The target, a response regulator from a two-component system, or possibly one domain of it: MPEAKKILMVDDDAEDRMLMQDMFTEIGVPDVACYADSGETALHYLEDLPDDKLPSVILLDLNMPRLNGTQVLKILKQNEKLKDITVIIYSTSVNNIEKEQSLKLGAHSYVIKPSSYNGCIEKAKYFNSLCREGEEKN

The starting design, a 63-residue minibinder: SERRALAAFLFLYLLAKGISPGEALERLARYARKHPRLRSQYEIIREAVRRGRETAEELYAAV

Predicted structure:
């Protein structure tokens, strides 16, 4: 039975999903996130959730087959139920054009996947802190 | 650049999880096919491992 998860990571690369889960486990929040391996699966999952079970943060990879991250981002921001979820692009690409496009489409930020263990830990801590801020609505 | 280090990092991370060098290379190859900028890095890592280089120092120096 799926519990409400604060973070949804959408990424078709099993290694990236494994690494993120390992980092959340390492920092003491092994259950903070759930994982979708495609844009289609992510959107189906989100559409089936009650509003009070929606994640506060989506980590979104750009390079996915069929429905890529830019297309998913656009769909999310055009959906009245989903548009207010914080979307962070989490990508291997340093392309400024892709970064600017993502921010224009409504991404909260554009984060480059780290190339070190400590970098991955730091990003997991950052993502965890963001989903906690979403819980403390003023 | 951080892009040059990613293939080495992933390979070494897989080794640290106890995955054999051969299997780690196979996983890295699949990952690199989806990320064209990593294909040359993968080839460098594969060649280094073929020559018996598997330590972090050796692999980061190769890329």
């Amino acid at each position: 039975m799926p519990e409400a998860k604060k973070i949804l990571m959408v990424d078709d690369d099993a290694e990236d999903r494994m690494l993120m889960q390992d980092m959340f486990t390492e920092i003491g929040v092994p259950d903070v996130a759930c994982y979708a391996d495609s844009g289609e699966t992510a959107l189906h999952y989100l559409e089936d959730l009650p509003d009070d079970k929606l994640p506060s943060v989506i980590l979104l990879d750009l390079n996915m087959p069929r429905l890529n991250g830019t297309q998913v981002l656009k769909i999310l921001k055009q959906n009245e139920k989903l548009k207010d979820i914080t979307v962070i692009i989490y990508s291997t690409s340093v392309n400024n054009i892709e970064k600017e496009q993502s921010l224009k489409l409504g991404a909260h930020s554009y984060v480059i996947k780290p190339s070190s263990y400590n970098g991955c830990i730091e990003k997991a801590k950052y993502f965890n802190s963001l989903c906690r801020e979403g819980e403390e609505k003023n | 650049s951080e892009r040059r280090a990613l293939a080495a990092f992933l390979f070494l991370y897989l080794l640290a999880k106890g995955i054999s060098p051969g299997e780690a290379l196979e996983r890295l190859a699949r990952y690199a096919r989806k990320h064209p900028r990593l294909r040359s890095q993968y080839e460098i890592i594969r060649e280094a491992v073929r020559r018996g280089r598997e330590t972090a120092e050796e692999l980061y120096a190769a890329v």

The site on the target combines a nonpolar patch (M18, L19, M23, Y117 and C120), several acids (D12, D13, E15, D16 and D22) and a loop running from K113 to S116. The binder's first helix lays F9 and Y13 across the patch, while its Y31, K34 and H35 meet the acids around target D13. All structures and outcomes here are computed predictions, and experiments might show different effects on binding. Each mutant is compared with its parent, the best design up to that point.

## Proline at position 2

The substitution E to P at position 2 leaves predicted binding about the same. In the parent, E2 makes a backbone hydrogen bond to target S115, whereas proline has no lasting contact. That bond appears to contribute little, and the parent is retained.

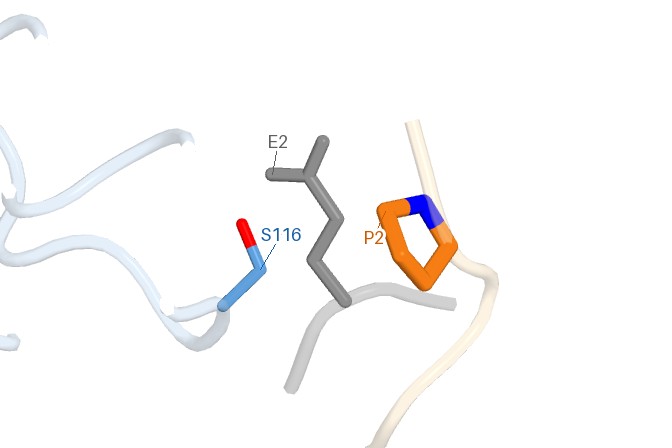
E to P at position 2 near target S116, with the old binder laid onto the new pose, the old side chain gray, the new one orange and the target residue blue. Each close-up shows one of several predicted models, with close polar atoms joined by dashes; the discussion ignores those that don't recur across predictions.

## Tyrosine at position 10

With L to Y at position 10, the mutant is predicted to bind worse. L10, in the first helix, only grazes target L19. The mutant cannot be placed reliably, so its contacts are unknown, but a large ring with a polar tip may fit poorly here.

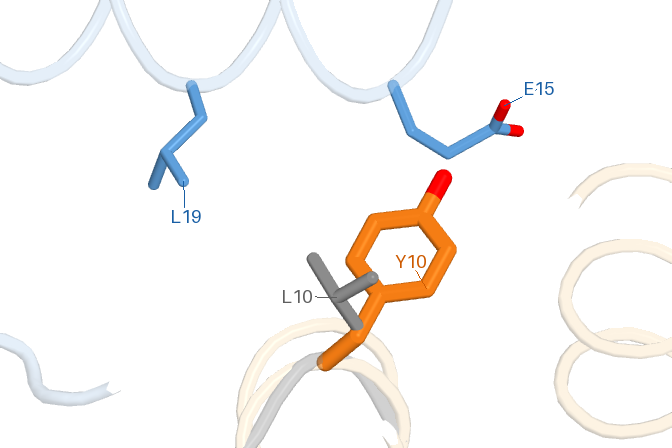
L to Y at position 10, laid onto the parent's pose, with target E15 and L19.

## Isoleucine at position 10

L to I at position 10 makes no appreciable difference in the prediction. The faint contact with target L19 disappears, suggesting that an aliphatic side chain of this size suffices even without it. Leucine stays.

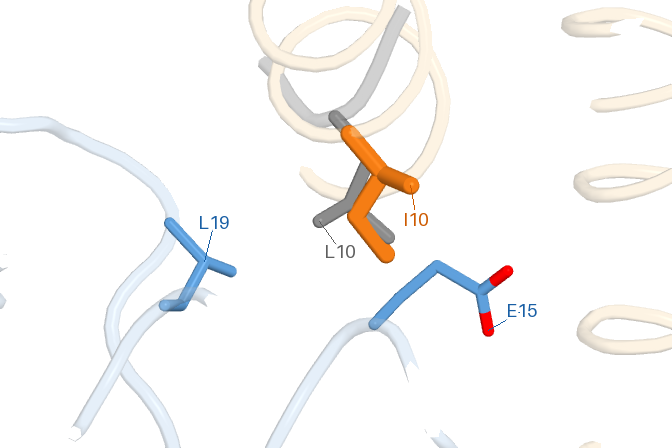
L to I at position 10, with target E15 and L19.

## Threonine at position 2

E to T at position 2 comes out level with the parent in the prediction and is not kept. Like proline, threonine gives up the backbone bond to target S115 and finds no steady replacement, again implying that the bond is dispensable.

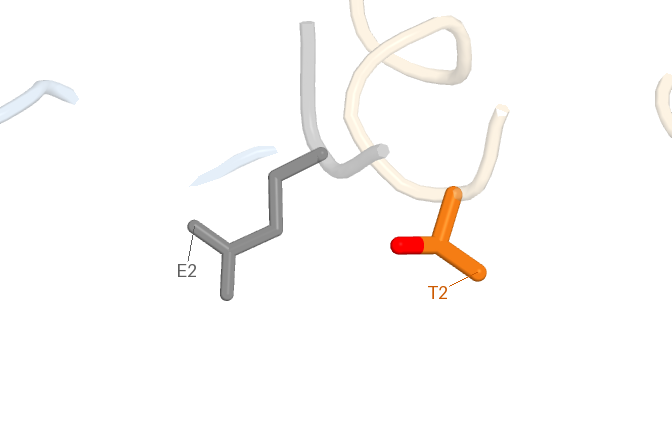
E to T at position 2, with the old binder laid onto the new pose and no target residue near enough to draw.

## Isoleucine at position 9

F to I at position 9 is expected to hurt. From the first helix, F9 rests against target L19, S115, S116, Y117 and C120. The mutant has no dependable bound arrangement, plausibly because a shorter, branched side chain cannot span the surface that the ring covers.

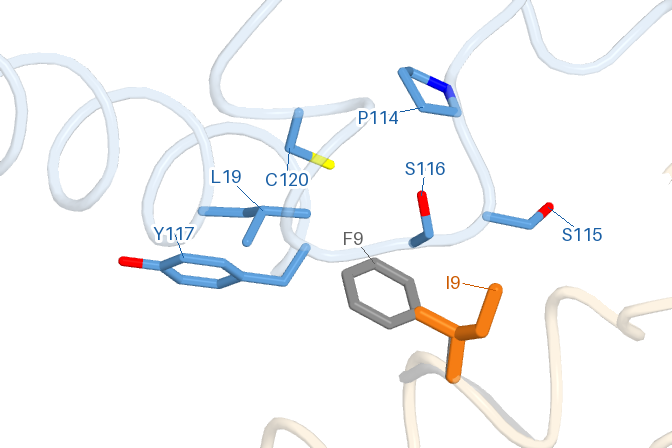
F to I at position 9, laid onto the parent's pose, with target residues including L19, Y117 and C120.

## Lysine at position 13

Y to K at position 13 brings a predicted gain, and this mutant becomes the parent. Y13 lies against target M18, L19, D22, M23 and Y117 and forms a hydrogen bond to D22. Lysine touches only M18 and D22, but makes a salt bridge with the latter. Its hydrocarbon stem and positive tip seem suited to a spot where methionine adjoins an acid.

The binder also shifts, which may account for some of the gain. Its R4 now meets target Y117, and L6 reaches target L19 and S116. Meanwhile E2 loses its bond to target S115, and F9 leaves target S115 and S116.

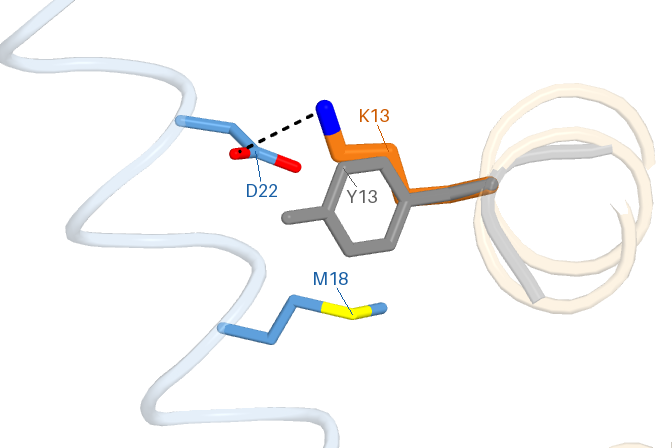
Y to K at position 13, with target M18 and D22 and the old binder laid onto the new pose.

## Positions 13 and 38

The mutant combining K to E at position 13 with L to N at position 38 comes out behind in the prediction. E13 puts a negative charge beside target D22, where the salt bridge was. In the third helix, N38 preserves leucine's contact with target S115 and adds a hydrogen bond to its backbone. Elsewhere, R27 gains packing against target E15, and Y31 leaves target D13. Charge repulsion is the likeliest cause of the loss, although neither substitution is tested alone.

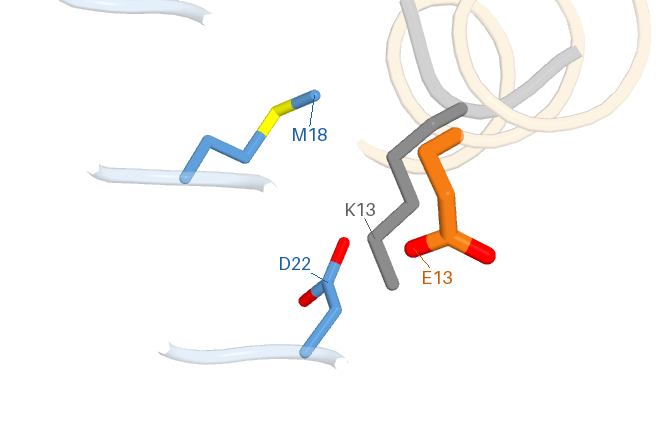
K to E at position 13, with target M18 and D22.

## Positions 3 and 31

Together, R to A at position 3 and Y to L at position 31 cause a large predicted loss. R3, in the opening loop, merely brushes target N118. Y31, in the second helix, lies against target D13, E15 and D16 and hydrogen-bonds to D16. Leucine lacks both ring and hydroxyl, making it the stronger suspect, but the mutant has no reliable placement and the two effects cannot be separated.

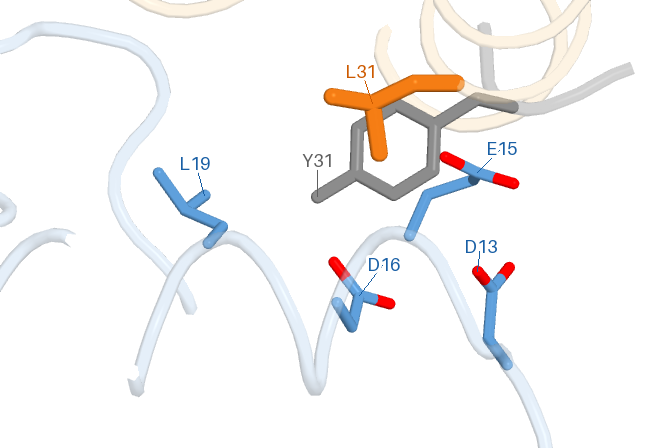
Y to L at position 31, with target D13, E15, D16 and L19.

## Positions 6 and 27

A mutant with L to V at position 6 and R to Y at position 27 is predicted to bind far worse. L6, in the first helix, touches target L19, S115, S116 and C120. The shorter valine keeps the serines and makes a backbone hydrogen bond with S115, but misses L19 and C120. In the second helix, R27's salt bridge to target E15 gives way to a glancing tyrosine contact. Either change, or both, could be responsible.

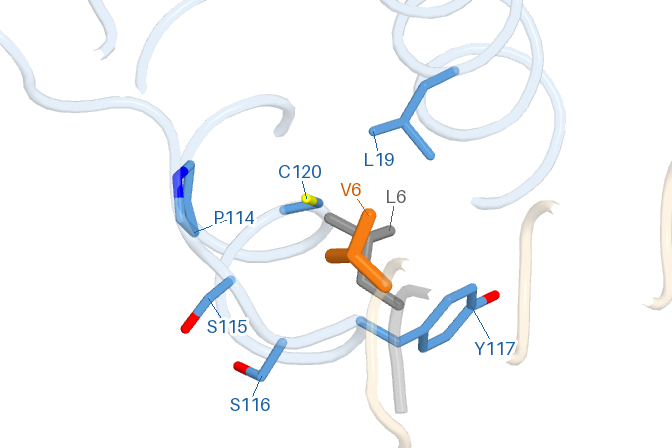
L to V at position 6, with target residues including L19, S115, S116 and C120.

## Isoleucine at position 2

E to I at position 2 is neutral in the prediction, so the parent stands. By now E2 only skims target N118, and isoleucine makes no persistent contact. This loop position seems largely indifferent to side-chain chemistry.

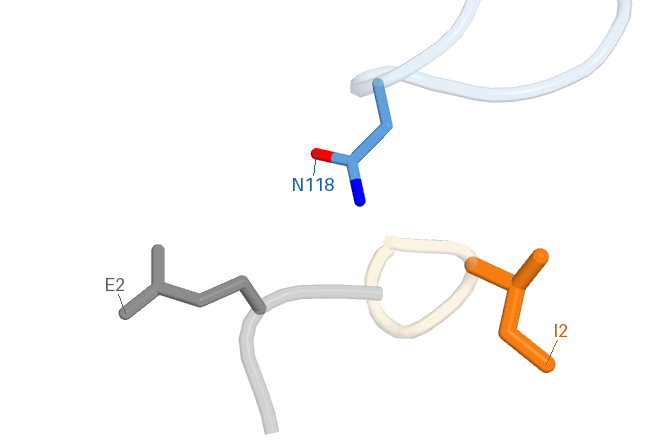
E to I at position 2, with target N118 and the old binder laid onto the new pose.

## Tryptophan at position 27

R to W at position 27 is expected to hurt greatly. The flexible, positive arginine pairs with target E15, whereas the mutant yields no trustworthy pose. Lost charge and added bulk are both possible reasons, and either would also fit the earlier mutant bearing tyrosine here.

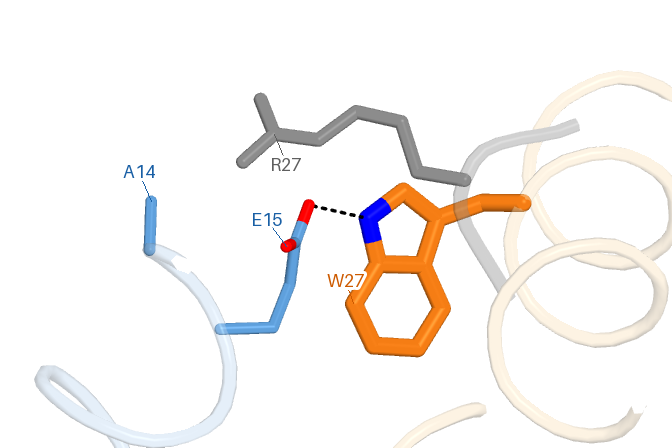
R to W at position 27, with target A14 and E15.

## Positions 37 and 48

Pairing R to Q at position 37 with A to L at position 48, both in the third helix, leaves predicted binding essentially unchanged. Q37 retains arginine's contact with target S115 and adds a hydrogen bond to the backbone of target K113, while L10 gains contact with target E15. Neither residue at position 48 engages the target steadily. The added contacts bring no evident net benefit, and the pair is set aside.

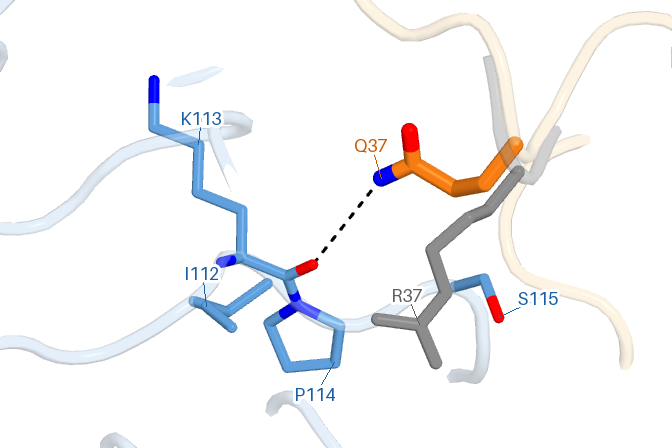
R to Q at position 37, with target I112, K113, P114 and S115.

## Aspartate at position 3

R to D at position 3 comes out ahead in the prediction and is carried forward. Where arginine hardly reaches target N118, aspartate rests against it and hydrogen-bonds to its backbone and to target S116. A short carboxylate readily accepts bonds from the exposed amides near the start of a helix, which may explain its fit here. Binder L10 also gains contact with target E15.

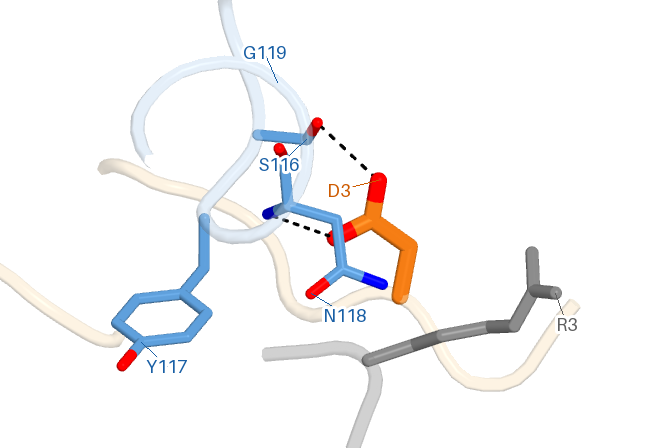
R to D at position 3, with target S116, Y117, N118 and G119.

## Isoleucine at position 41

Q to I at position 41 gives a predicted loss. From the third helix, Q41 hydrogen-bonds to the backbone of target S115. Isoleucine's side chain cannot do so and holds no steady contact. New packing between binder L14 and target M18 apparently fails to compensate.

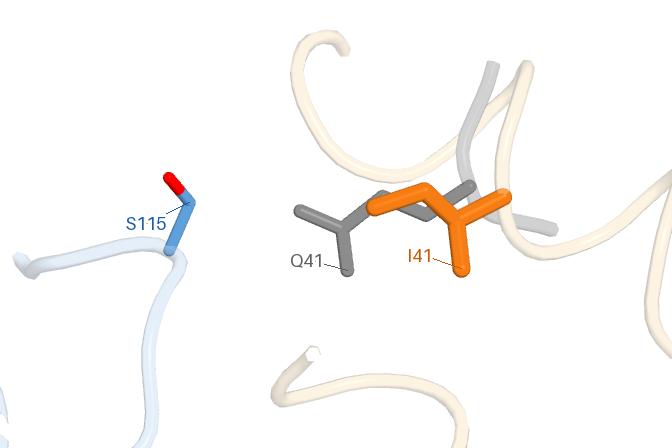
Q to I at position 41, with target S115.

## Positions 9 and 14

With F to Y at position 9 and L to F at position 14, the mutant is predicted to bind better and becomes the parent. Y9 keeps the ring's contacts with target L19, M23 and Y117 and adds a hydrogen bond to target D22. Further along the first helix, F14 settles against target E15, where leucine only grazed E15 and M18.

Binder L10 loses its contact with target E15, K17 its contact with target M18, and R27 its salt bridge to target E15. The new hydroxyl and ring presumably outweigh these losses, but neither can be credited alone.

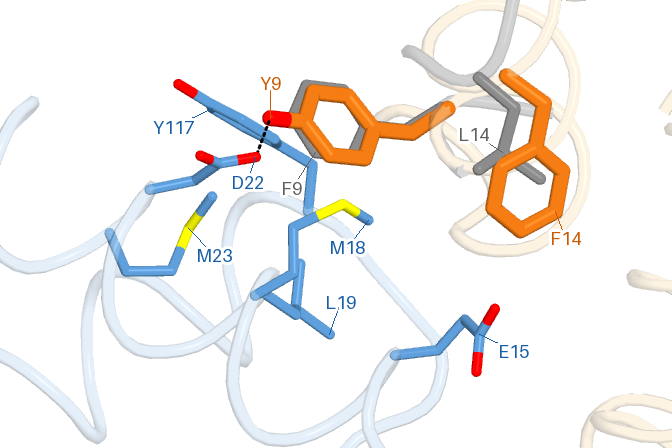
F to Y at position 9 and L to F at position 14, with target E15, M18, L19, D22, M23 and Y117.

## Proline at position 56

A to P at position 56 has little predicted effect and is not adopted. This fourth-helix position has no stable target contact before or after. The salt bridge from R27 to target E15 returns without evident benefit, suggesting that the losses with aromatic residues at position 27 involve more than that bridge.

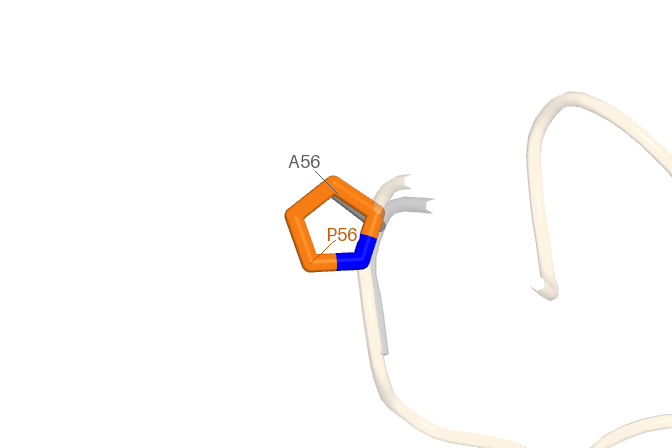
A to P at position 56, with no target residue near enough to draw.

## The resulting design

The best design overall carries D3, Y9, K13 and F14, has a confidently modelled interface, and is predicted to bind far better than the start.

Its sequence: SEDRALAAYLFLKFLAKGISPGEALERLARYARKHPRLRSQYEIIREAVRRGRETAEELYAAV

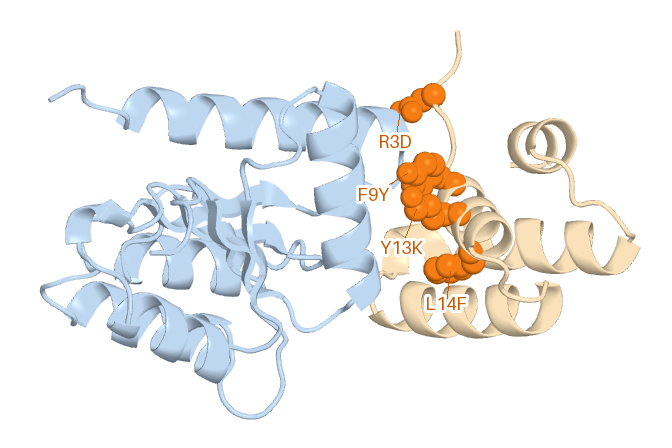
The whole final complex, with the target pale blue, the binder pale orange and the side chains that differ from the start as orange spheres.

For this target, the predictions favor a binder that covers the nonpolar patch and supplies polar partners around its rim. In the first helix, that means leucine at position 6, an aromatic ring at 9 and lysine at 13 facing target D22, with Y9 and F14 favored as a pair. Along target S115 to N118, they favor hydrogen bonding from aspartate at binder position 3 and glutamine at 41. Binder Y31, K34 and H35 engage target D13 and D16, although the evidence for Y31, like that for L6, comes from a double mutant, and K34 and H35 are untested.

The predictions argue against tyrosine at position 10, bulky aromatics at 27, isoleucine at 9 or 41, and probably an acid at 13. The substitutions tried at positions 2, 37, 48 and 56 make little predicted difference.